Scientist: The target is a PilZ domain-containing protein from Oricola: MDQRSATRHDARMFIKIRNGTYDQGAMVVDISRTGMGVEMHDTRNMRIGDRVEVHSEKLGFLNGQIRWVRGNRLGILFDMNSNNAAKIAGFFKYYHR

The starting binder is a nanobody, numbered sequentially along its chain: QVQLQESGGGLVQAGGSLRLSCAASGTLENVVIMGWYRQAPGKERELVAGILTGGETLYADSVKGRFTISRDNAKNTVYLQMNSLKPEDTAVYYCAVYKLIVGVTIRLTPYWGQGTQVTVSS

Predicted complex (target, then binder):
Amino acid sequence: MDQRSATRHDARMFIKIRNGTYDQGAMVVDISRTGMGVEMHDTRNMRIGDRVEVHSEKLGFLNGQIRWVRGNRLGILFDMNSNNAAKIAGFFKYYHR
Amino acid sequence: QVQLQESGGGLVQAGGSLRLSCAASGTLENVVIMGWYRQAPGKERELVAGILTGGETLYADSVKGRFTISRDNAKNTVYLQMNSLKPEDTAVYYCAVYKLIVGVTIRLTPYWGQGTQVTVSS
């Protein structure tokens, strides 16, 4: 299968994380219905408990809270509201089918 | 079972250039990211640059404007062009690929090369 037919695999695993006044590019490492793990080049301004926005082409805009920081990785717990739930469900439908 | 063959490392003076190559072979379906990490002695391995199969790139701030990641789809090969090298760039550079795994969670599973030494003398 050539790369043009693998559009789902191009699904923008590079995302943006906004913490306060600046954005940083990040790579999704894993995602569940409740949260995601991401890797970025600089976590120095990311603290447990900080509220962040996730900007993703496939997930849209999600809000969440940093639950852990380890080296260049961090884990985000999604805010559990109906808007986020719908976006997350759509994300999983895209990859599961 | 992905095999990664890295090449292109070596010793270079500050201000110089090197081009790293990484050829991937084996079972490559669901590879969605190829990239380069580096690890200096006593430091954690860090992402230097990544490229999606669709061509979108991500760079560490410390290398933006100096390093360029690219790929040759026909050869399943990723390159890192490193210009304006600094002593701080001295590290073992690792090629990585990520396969997308879809299950209850959706995750990226990494496969690593053996590493190639880059040493930048002042």
């Amino acid at each position: 299968m050539d790369q043009r037919s693998a559009t789902r695999h191009d699904a923008r695993m590079f995302i943006k994380i906004r913490n306060g006044t600046y954005d940083q590019g990040a790579m999704v490492v894993d995602i569940s219905r409740t949260g995601m793990g991401v890797e970025m080049h600089d976590t120095r301004n990311m603290r447990i408990g900080d509220r962040v926005e996730v900007h993703s082409e496939k997930l849209g805009f999600l809000n969440g809270q940093i639950r852990w920081v380890r080296g260049n990785r961090l884990g985000i717990l999604f805010d559990m509201n109906s808007n986020n739930a719908a976006k997350i469900a759509g994300f999983f439908k895209y990859y599961h089918r | 079972q992905v095999q990664l063959q890295e090449s292109g490392g070596g010793l270079v003076q500050a201000g110089g250039s090197l081009r790293l190559s990484c050829a991937a072979s084996g079972t490559l379906e669901n590879v969605v990211i190829m990239g380069w990490y580096r690890q200096a002695p006593g430091k954690e391995r860090e992402l230097v640059a990544g490229i999606l199969t669709g061509g979108e790139t991500l760079y560490a701030d410390s290398v933006k404007g100096r390093f360029t990641i690219s790929r040759d789809n026909a050869k399943n090969t990723v390159y890192l062009q490193m210009n304006s090298l600094k002593p701080e760039d001295t590290a073992v550079y690792y090629c990585a690929v990520y396969k997308l795994i879809v299950g209850v969670t959706i995750r990226l599973t990494p496969y690593w090369g053996q590493g190639t030494q880059v040493t930048v003398s002042s």

Colleague: Every structure and outcome here is computed, not measured in an assay.

Scientist: If Leu100→Ile + Ile101→Val in the binder's CDR3 were the only difference from the start, would binding remain the same?

Colleague: No, it is predicted to increase. Ile100 keeps leucine's contact with the target's Tyr95 and adds Met13, so its branched shape may suit that hydrophobic patch. Position 101 has no lasting contact either way. This design becomes the baseline.

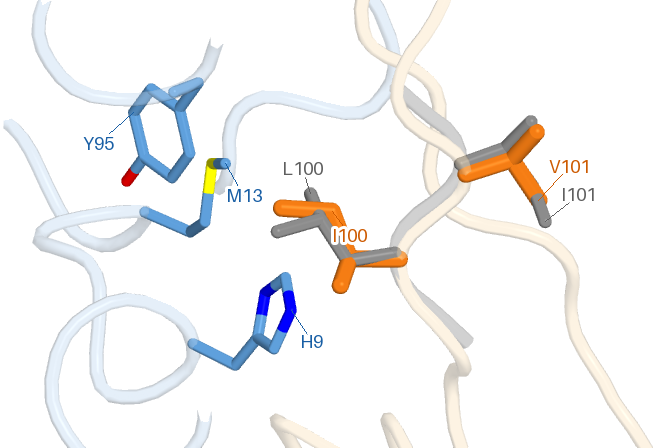
Leu100→Ile + Ile101→Val near the target's Met13 and Tyr95, with old side chains gray, new ones orange and target residues blue. The close-ups each come from a single predicted structure, whose polar contacts are dashed; some don't hold up in repeat predictions, and the text doesn't count them.

Scientist: Tell me whether Glu29→Phe + Asn30→Ser + Met34→Arg in CDR1 affects binding.

Colleague: It seems to: predicted binding weakens. None of these positions holds onto the target before or after, so the contacts don't explain it.

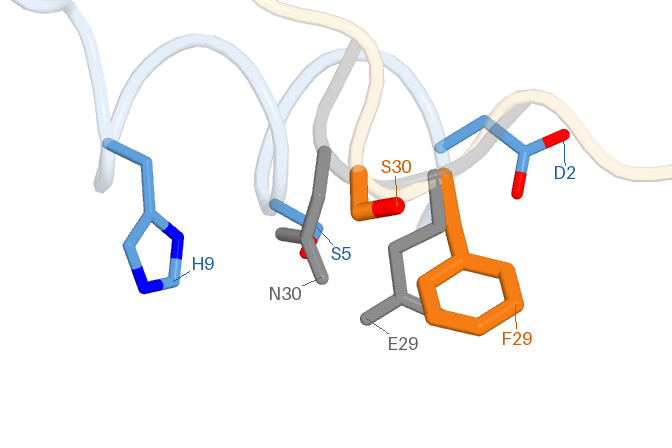
Asn30→Ser and Glu29→Phe with the target's Asp2, Ser5 and His9.

Scientist: Does Glu29→Phe + Tyr98→His + Val102→Leu weaken or strengthen binding?

Colleague: It weakens it in the model. In CDR3, His98 still meets the target's Met27, though it offers a smaller, more polar ring than tyrosine. Leu102 keeps the target's Tyr95 but loses His96. Either change could contribute, while Phe29 makes no stable contact.

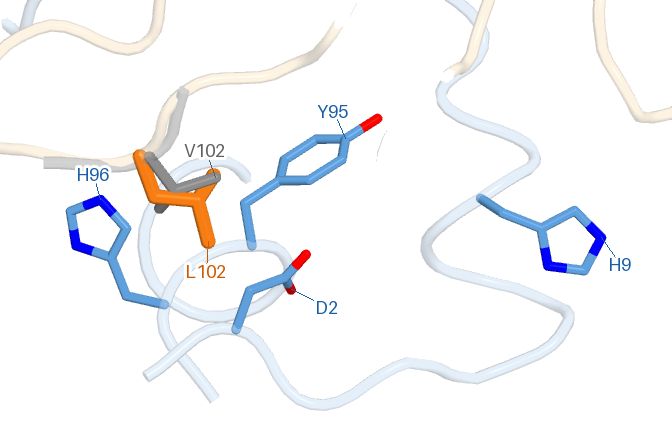
Val102→Leu with the target's Tyr95 and His96.

Scientist: Describe how Val32→Ile + Thr53→Val + Ile100→Met binds compared with the baseline.

Colleague: It is expected to bind more weakly. Ile32 in CDR1 only grazes the target, and Val53 in CDR2 rests on the target's His9. Met100 keeps the target's Tyr95 but trades Met13 for Arg8, possibly giving up useful hydrophobic packing.

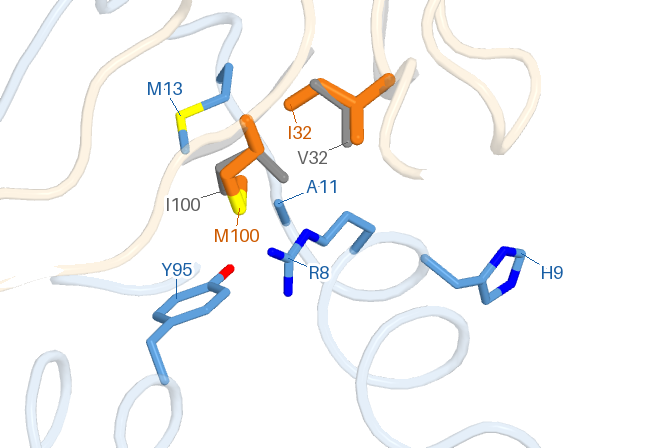
Ile100→Met and Val32→Ile with the target's Arg8, Ala11, Met13 and Tyr95.

Scientist: With Gly50→Leu + Thr105→Leu + Arg107→Phe, would binding stay the same?

Colleague: No, it is predicted to drop sharply, and the binder can't be placed reliably. In the baseline, Gly50 in CDR2 sits close to the target's Phe14, Thr105 skims its Ser32, and Arg107 lies against its Asp30. Crowding at 50 or losing a positive charge beside that aspartate might be responsible.

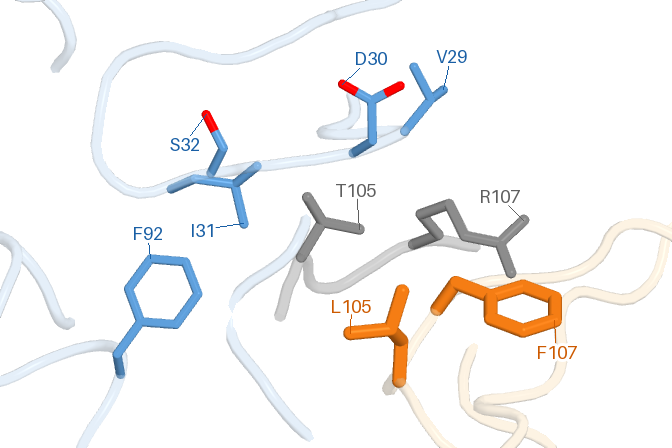
Thr105→Leu and Arg107→Phe laid onto the baseline's pose, near the target's Asp30, Ser32 and Phe92.

Scientist: Does Leu52→Tyr + Gly54→Lys + Leu58→Met in CDR2 affect binding?

Colleague: It seems to: modelled binding weakens. Tyr52 keeps the target's Phe14, adds Ala11 and Met13, and hydrogen-bonds to the backbone at Met13 and Phe14. Lys54 engages the target's Asp10, and Met58 keeps leucine's partners. These added contacts leave the decline unexplained.

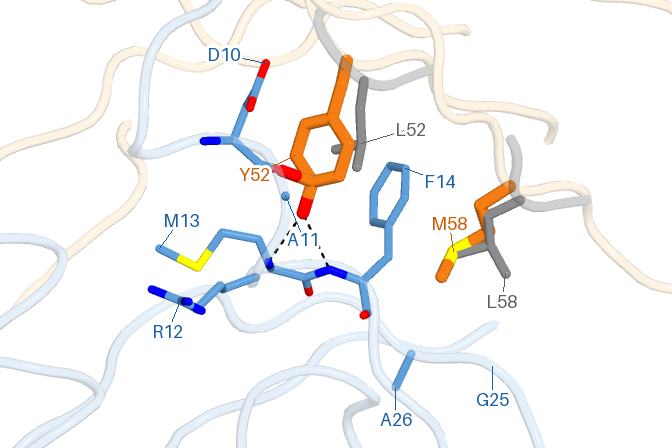
Leu52→Tyr and Leu58→Met with the target's Ala11, Met13, Phe14, Gly25 and Ala26.

Scientist: Is binding weaker or stronger with Asn30→Tyr + Ile33→Phe in CDR1?

Colleague: Much weaker, by prediction, with no trustworthy pose. Asn30 has no regular partner in the baseline, but Ile33 nestles against the target's Phe14 and Met27, where a phenyl ring may be too bulky.

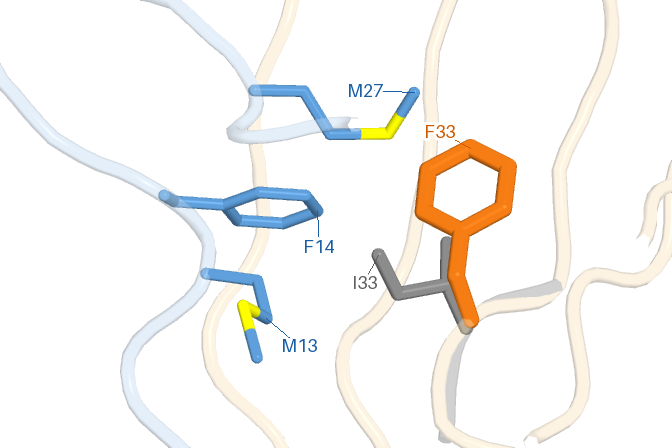
Ile33→Phe laid onto the baseline's pose, near the target's Met13, Phe14 and Met27.

Scientist: How does Glu29→Phe + Ile33→Val + Val104→Glu compare with the baseline?

Colleague: It is predicted to bind more tightly. The smaller Val33 still reaches the target's Phe14 and Met27, consistent with a snug hydrophobic site. Phe29 has no persistent contact and Glu104 in CDR3 only brushes the target's Ser32 and Phe92, so the source of the gain is unclear. All three carry into the new baseline.

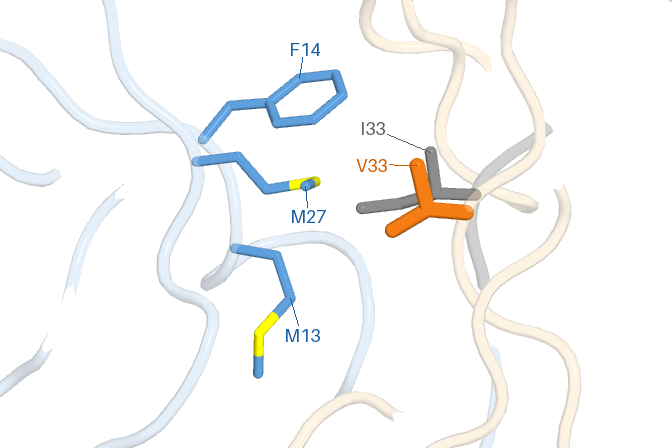
Ile33→Val with the target's Met13, Phe14 and Met27.

Scientist: Would Leu52→Tyr + Val102→Glu + Arg107→Trp leave binding unchanged?

Colleague: No, predicted binding falls steeply. Tyr52 spreads from the target's Phe14 onto Asp10, Ala11 and Arg12. Glu102 puts a charge against the target's Tyr95, and Trp107 meets its Asp30 without arginine's complementary charge. Those partners persist, so poorer chemical matching may be the cost.

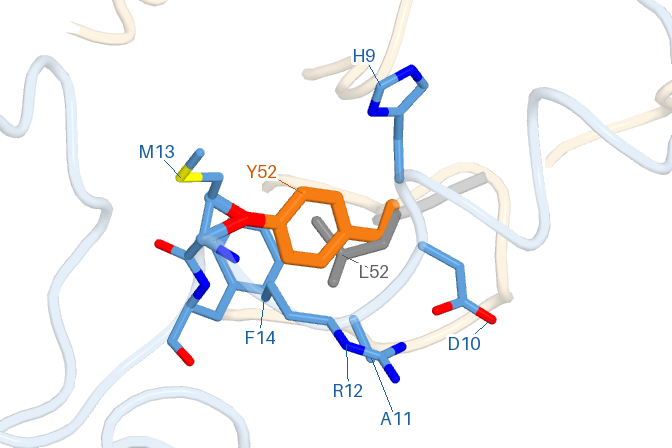
Leu52→Tyr with the target's Asp10, Ala11, Arg12 and Phe14.

Scientist: Tell me whether Thr53→Tyr + Ile106→Phe + Leu108→Phe affects binding.

Colleague: It seems to: predicted binding weakens greatly, and no dependable pose emerges. In the baseline's CDR3, Ile106 and Leu108 pair backbone to backbone with the target's Ile31 and Val29. Ile106 also tucks against the target's Phe91, Phe92 and Tyr95, and Leu108 against Met13 and Met27. Larger rings may disrupt that fit, though Tyr53 could contribute too.

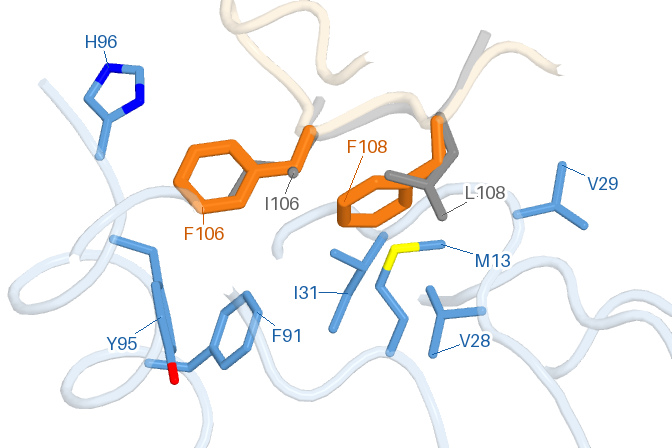
Ile106→Phe and Leu108→Phe with the target's Met13, Val29, Ile31, Phe91 and Tyr95.

Scientist: Does Leu52→Asp + Thr53→Arg + Val102→Leu weaken or strengthen binding?

Colleague: It strengthens it in the model. Asp52 stays against the target's Phe14. Where threonine merely grazed the target's Asp10, Arg53 lies along it and hydrogen-bonds to the His9 backbone. The binder's Glu56 gains a salt bridge to the target's Arg12, and Leu102 covers its His96 as well as Tyr95. Polar residues plausibly suit this charged target loop, though no substitution is isolated. This is the new baseline.

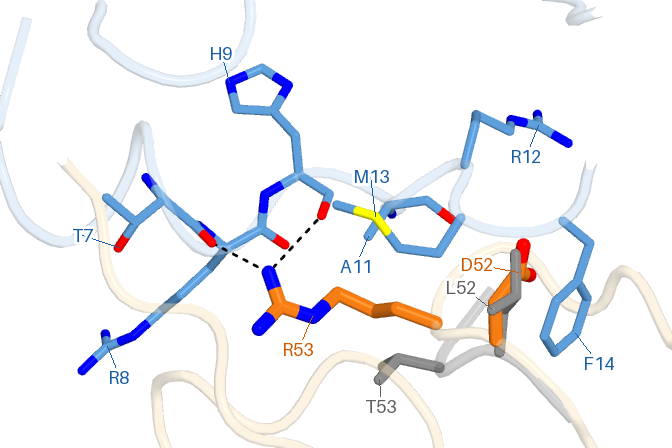
Thr53→Arg and Leu52→Asp with the target's His9, Arg12 and Phe14.

Scientist: Describe how Asp52→Asn + Tyr98→His + Glu104→Val binds compared with the baseline.

Colleague: More weakly, according to the prediction. Asn52 and His98 keep the target's Phe14 and Met27, and position 104 stays peripheral. But the binder loses Arg53's hydrogen bond and Glu56's salt bridge, hinting that Asp52 helps organize CDR2.

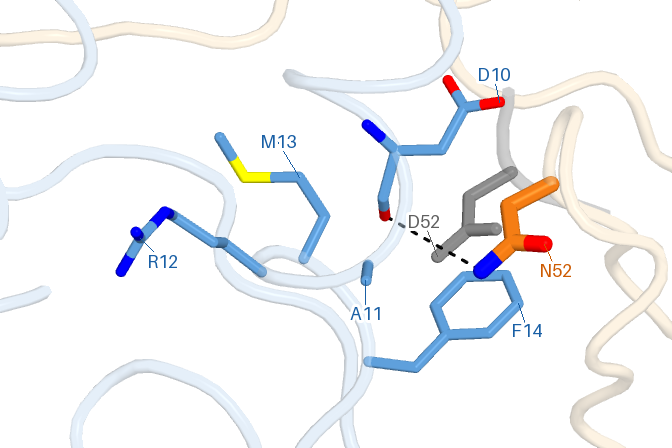
Asp52→Asn with the target's Asp10, Arg12 and Phe14.

Scientist: If Arg53→Lys + Tyr98→Ile + Glu104→Thr were the only difference, would binding hold steady?

Colleague: No, it is expected to decrease. Lys53 keeps the charge but leaves the target's His9 and Asp10, so arginine's broader hydrogen-bonding tip may matter. Ile98 retains the target's Met27 and Thr104 stays marginal, but CDR3 loosens elsewhere, with Ile100, Arg107 and Leu108 all shedding contacts.

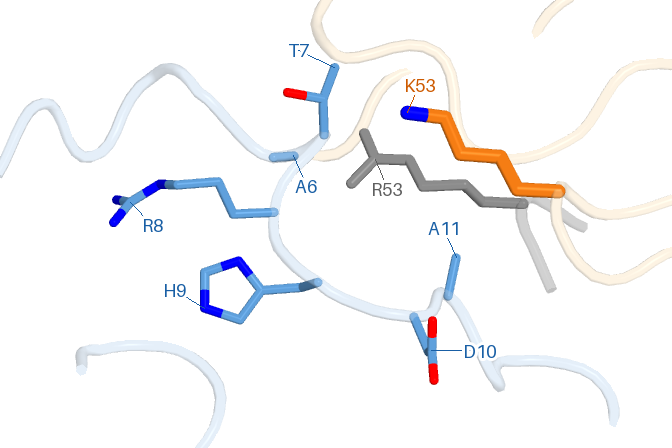
Arg53→Lys with the target's Ala6, Thr7, His9 and Asp10.

Scientist: Does Phe29→Asp + Leu102→Met + Gly103→Thr affect binding?

Colleague: It appears to: computed binding weakens. Met102 loses the target's His96, and Thr103 lacks glycine's backbone hydrogen bond to that residue, perhaps because the loop needs glycine's flexibility. Asp29 gives up only glancing contacts.

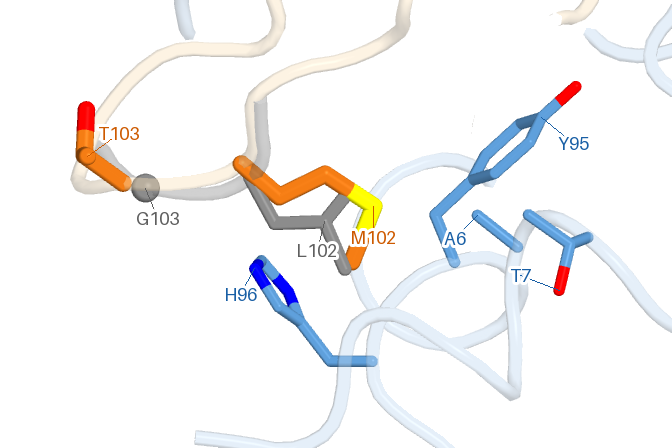
Leu102→Met and Gly103→Thr with the target's Tyr95 and His96.

Scientist: Does Gly50→Val + Glu56→Tyr + Ile106→Arg weaken or strengthen binding?

Colleague: It is predicted to weaken it greatly. Val50 now presses on the target's Phe14, and Tyr56 touches its Arg12 but cannot form a salt bridge. Arg106 keeps the backbone pairing yet loses the target's Phe91, Phe92 and Tyr95, an aromatic cluster that probably suits a charged side chain poorly.

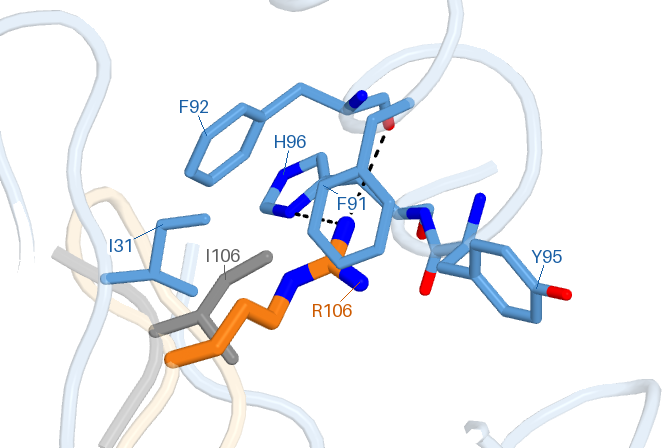
Ile106→Arg with the target's Ile31, Phe91, Phe92, Tyr95 and His96.

Scientist: How does Leu58→Ile + Leu102→Ala + Arg107→His bind relative to the baseline?

Colleague: More weakly, in the model. Ile58 keeps the target's Phe14, Gly25 and Ala26, and His107 stays on its Asp30, though probably with less charge. Ala102 seems too short to cover the target's Tyr95 and His96. The binder's Arg53 also loses its hold.

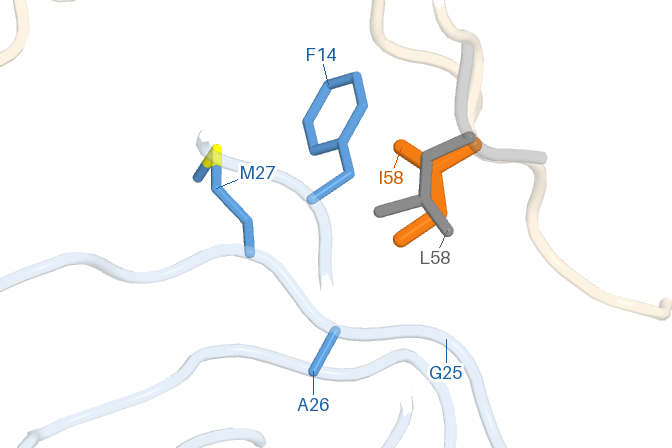
Leu58→Ile with the target's Phe14, Gly25 and Ala26.

Scientist: Would binding remain the same with Asp52→Ile + Ile106→Leu?

Colleague: No, a large decrease is predicted. Leu106 keeps the target's Ile31 and Tyr95 but loses Phe91 and Phe92, suggesting that shape matters here as well as hydrophobicity. Ile52 adds the target's Asp10 and Ala11, yet the binder's Arg53 hydrogen bond and Glu56 salt bridge disappear.

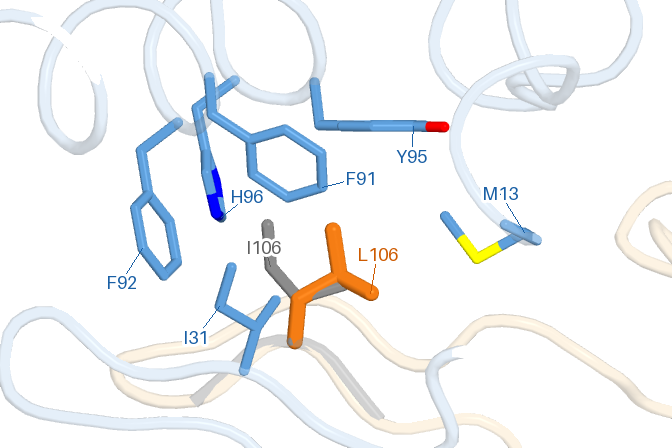
Ile106→Leu with the target's Ile31, Phe91, Phe92 and Tyr95.

Scientist: Tell me whether Val33→Gly + Asp52→Asn + Ile100→Met affects binding.

Colleague: It seems to: predicted binding weakens sharply. Without a side chain, Gly33 leaves the target's Phe14 and Met27. Met100 again loses the target's Met13, and Asn52 again coincides with loss of the binder's Glu56 salt bridge. These losses may add up.

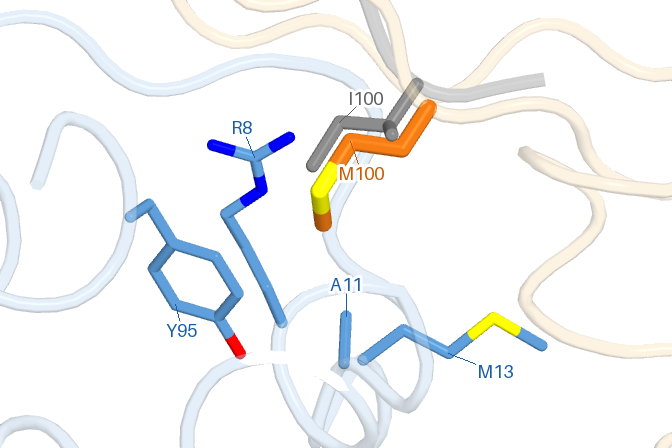
Ile100→Met with the target's Ala11, Met13 and Tyr95.

Scientist: Is binding weaker or stronger with Leu58→Arg + Leu108→Phe?

Colleague: Weaker, by prediction. Arg58 keeps the target's Phe14 but exchanges Gly25 and Ala26 for a hydrogen bond to the Ile15 backbone. Phe108 keeps its backbone pairing and adds the target's Ala11 and Val28, but loses Met27. The binder's Val33 loses that methionine too, so the larger residues may unsettle the central packing.

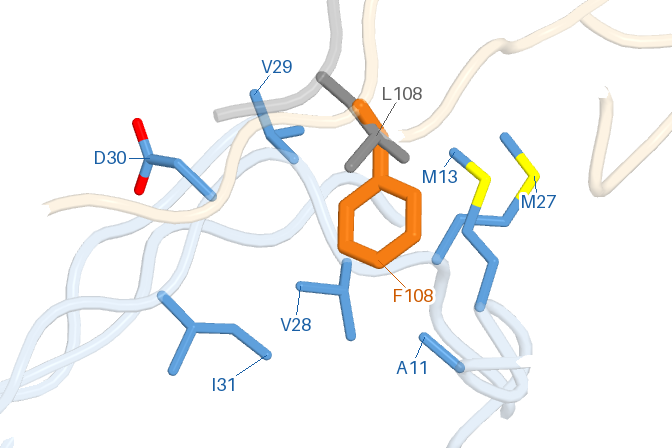
Leu108→Phe with the target's Ala11, Met13, Met27, Val28 and Val29.

Scientist: Which design comes out best overall?

Colleague: The baseline carrying Glu29→Phe + Ile33→Val + Leu52→Asp + Thr53→Arg + Leu100→Ile + Ile101→Val + Val102→Leu + Val104→Glu. It is predicted to bind far better than the start, with a confidently modelled interface.

Its sequence is: QVQLQESGGGLVQAGGSLRLSCAASGTLFNVVVMGWYRQAPGKERELVAGIDRGGETLYADSVKGRFTISRDNAKNTVYLQMNSLKPEDTAVYYCAVYKIVLGETIRLTPYWGQGTQVTVSS

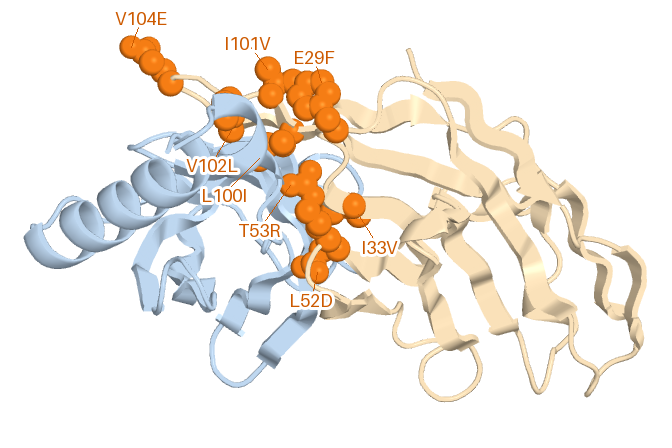
The whole final complex, with the target pale blue, the binder pale orange and side chains that differ from the start as orange spheres.

Scientist: So what does this target want from a binder?

Colleague: The predictions favor a CDR3 that pairs with the target's Val29 and Ile31 backbone, with Ile106 against its aromatic cluster and Leu108 on its Met13 and Met27. They favor Ile100, Leu102 and Gly103 along the target's Tyr95 and His96, and positively charged Arg107 beside its Asp30.

The target's Phe14 and Met27 appear to suit hydrophobic packing from the binder's Val33, Leu58 and Tyr98. Its His9 to Arg12 loop seems to prefer the polar set of Asp52, Arg53 and Glu56. Framework Tyr37 adds a hydrogen bond to the target's Glu39.

Since substitutions come in groups, individual preferences are inferences. The predictions argue against added bulk at binder positions 33, 50 and 108, stripping the side chain from 33 or 102, and replacing Asp52 or Ile106, even with close relatives.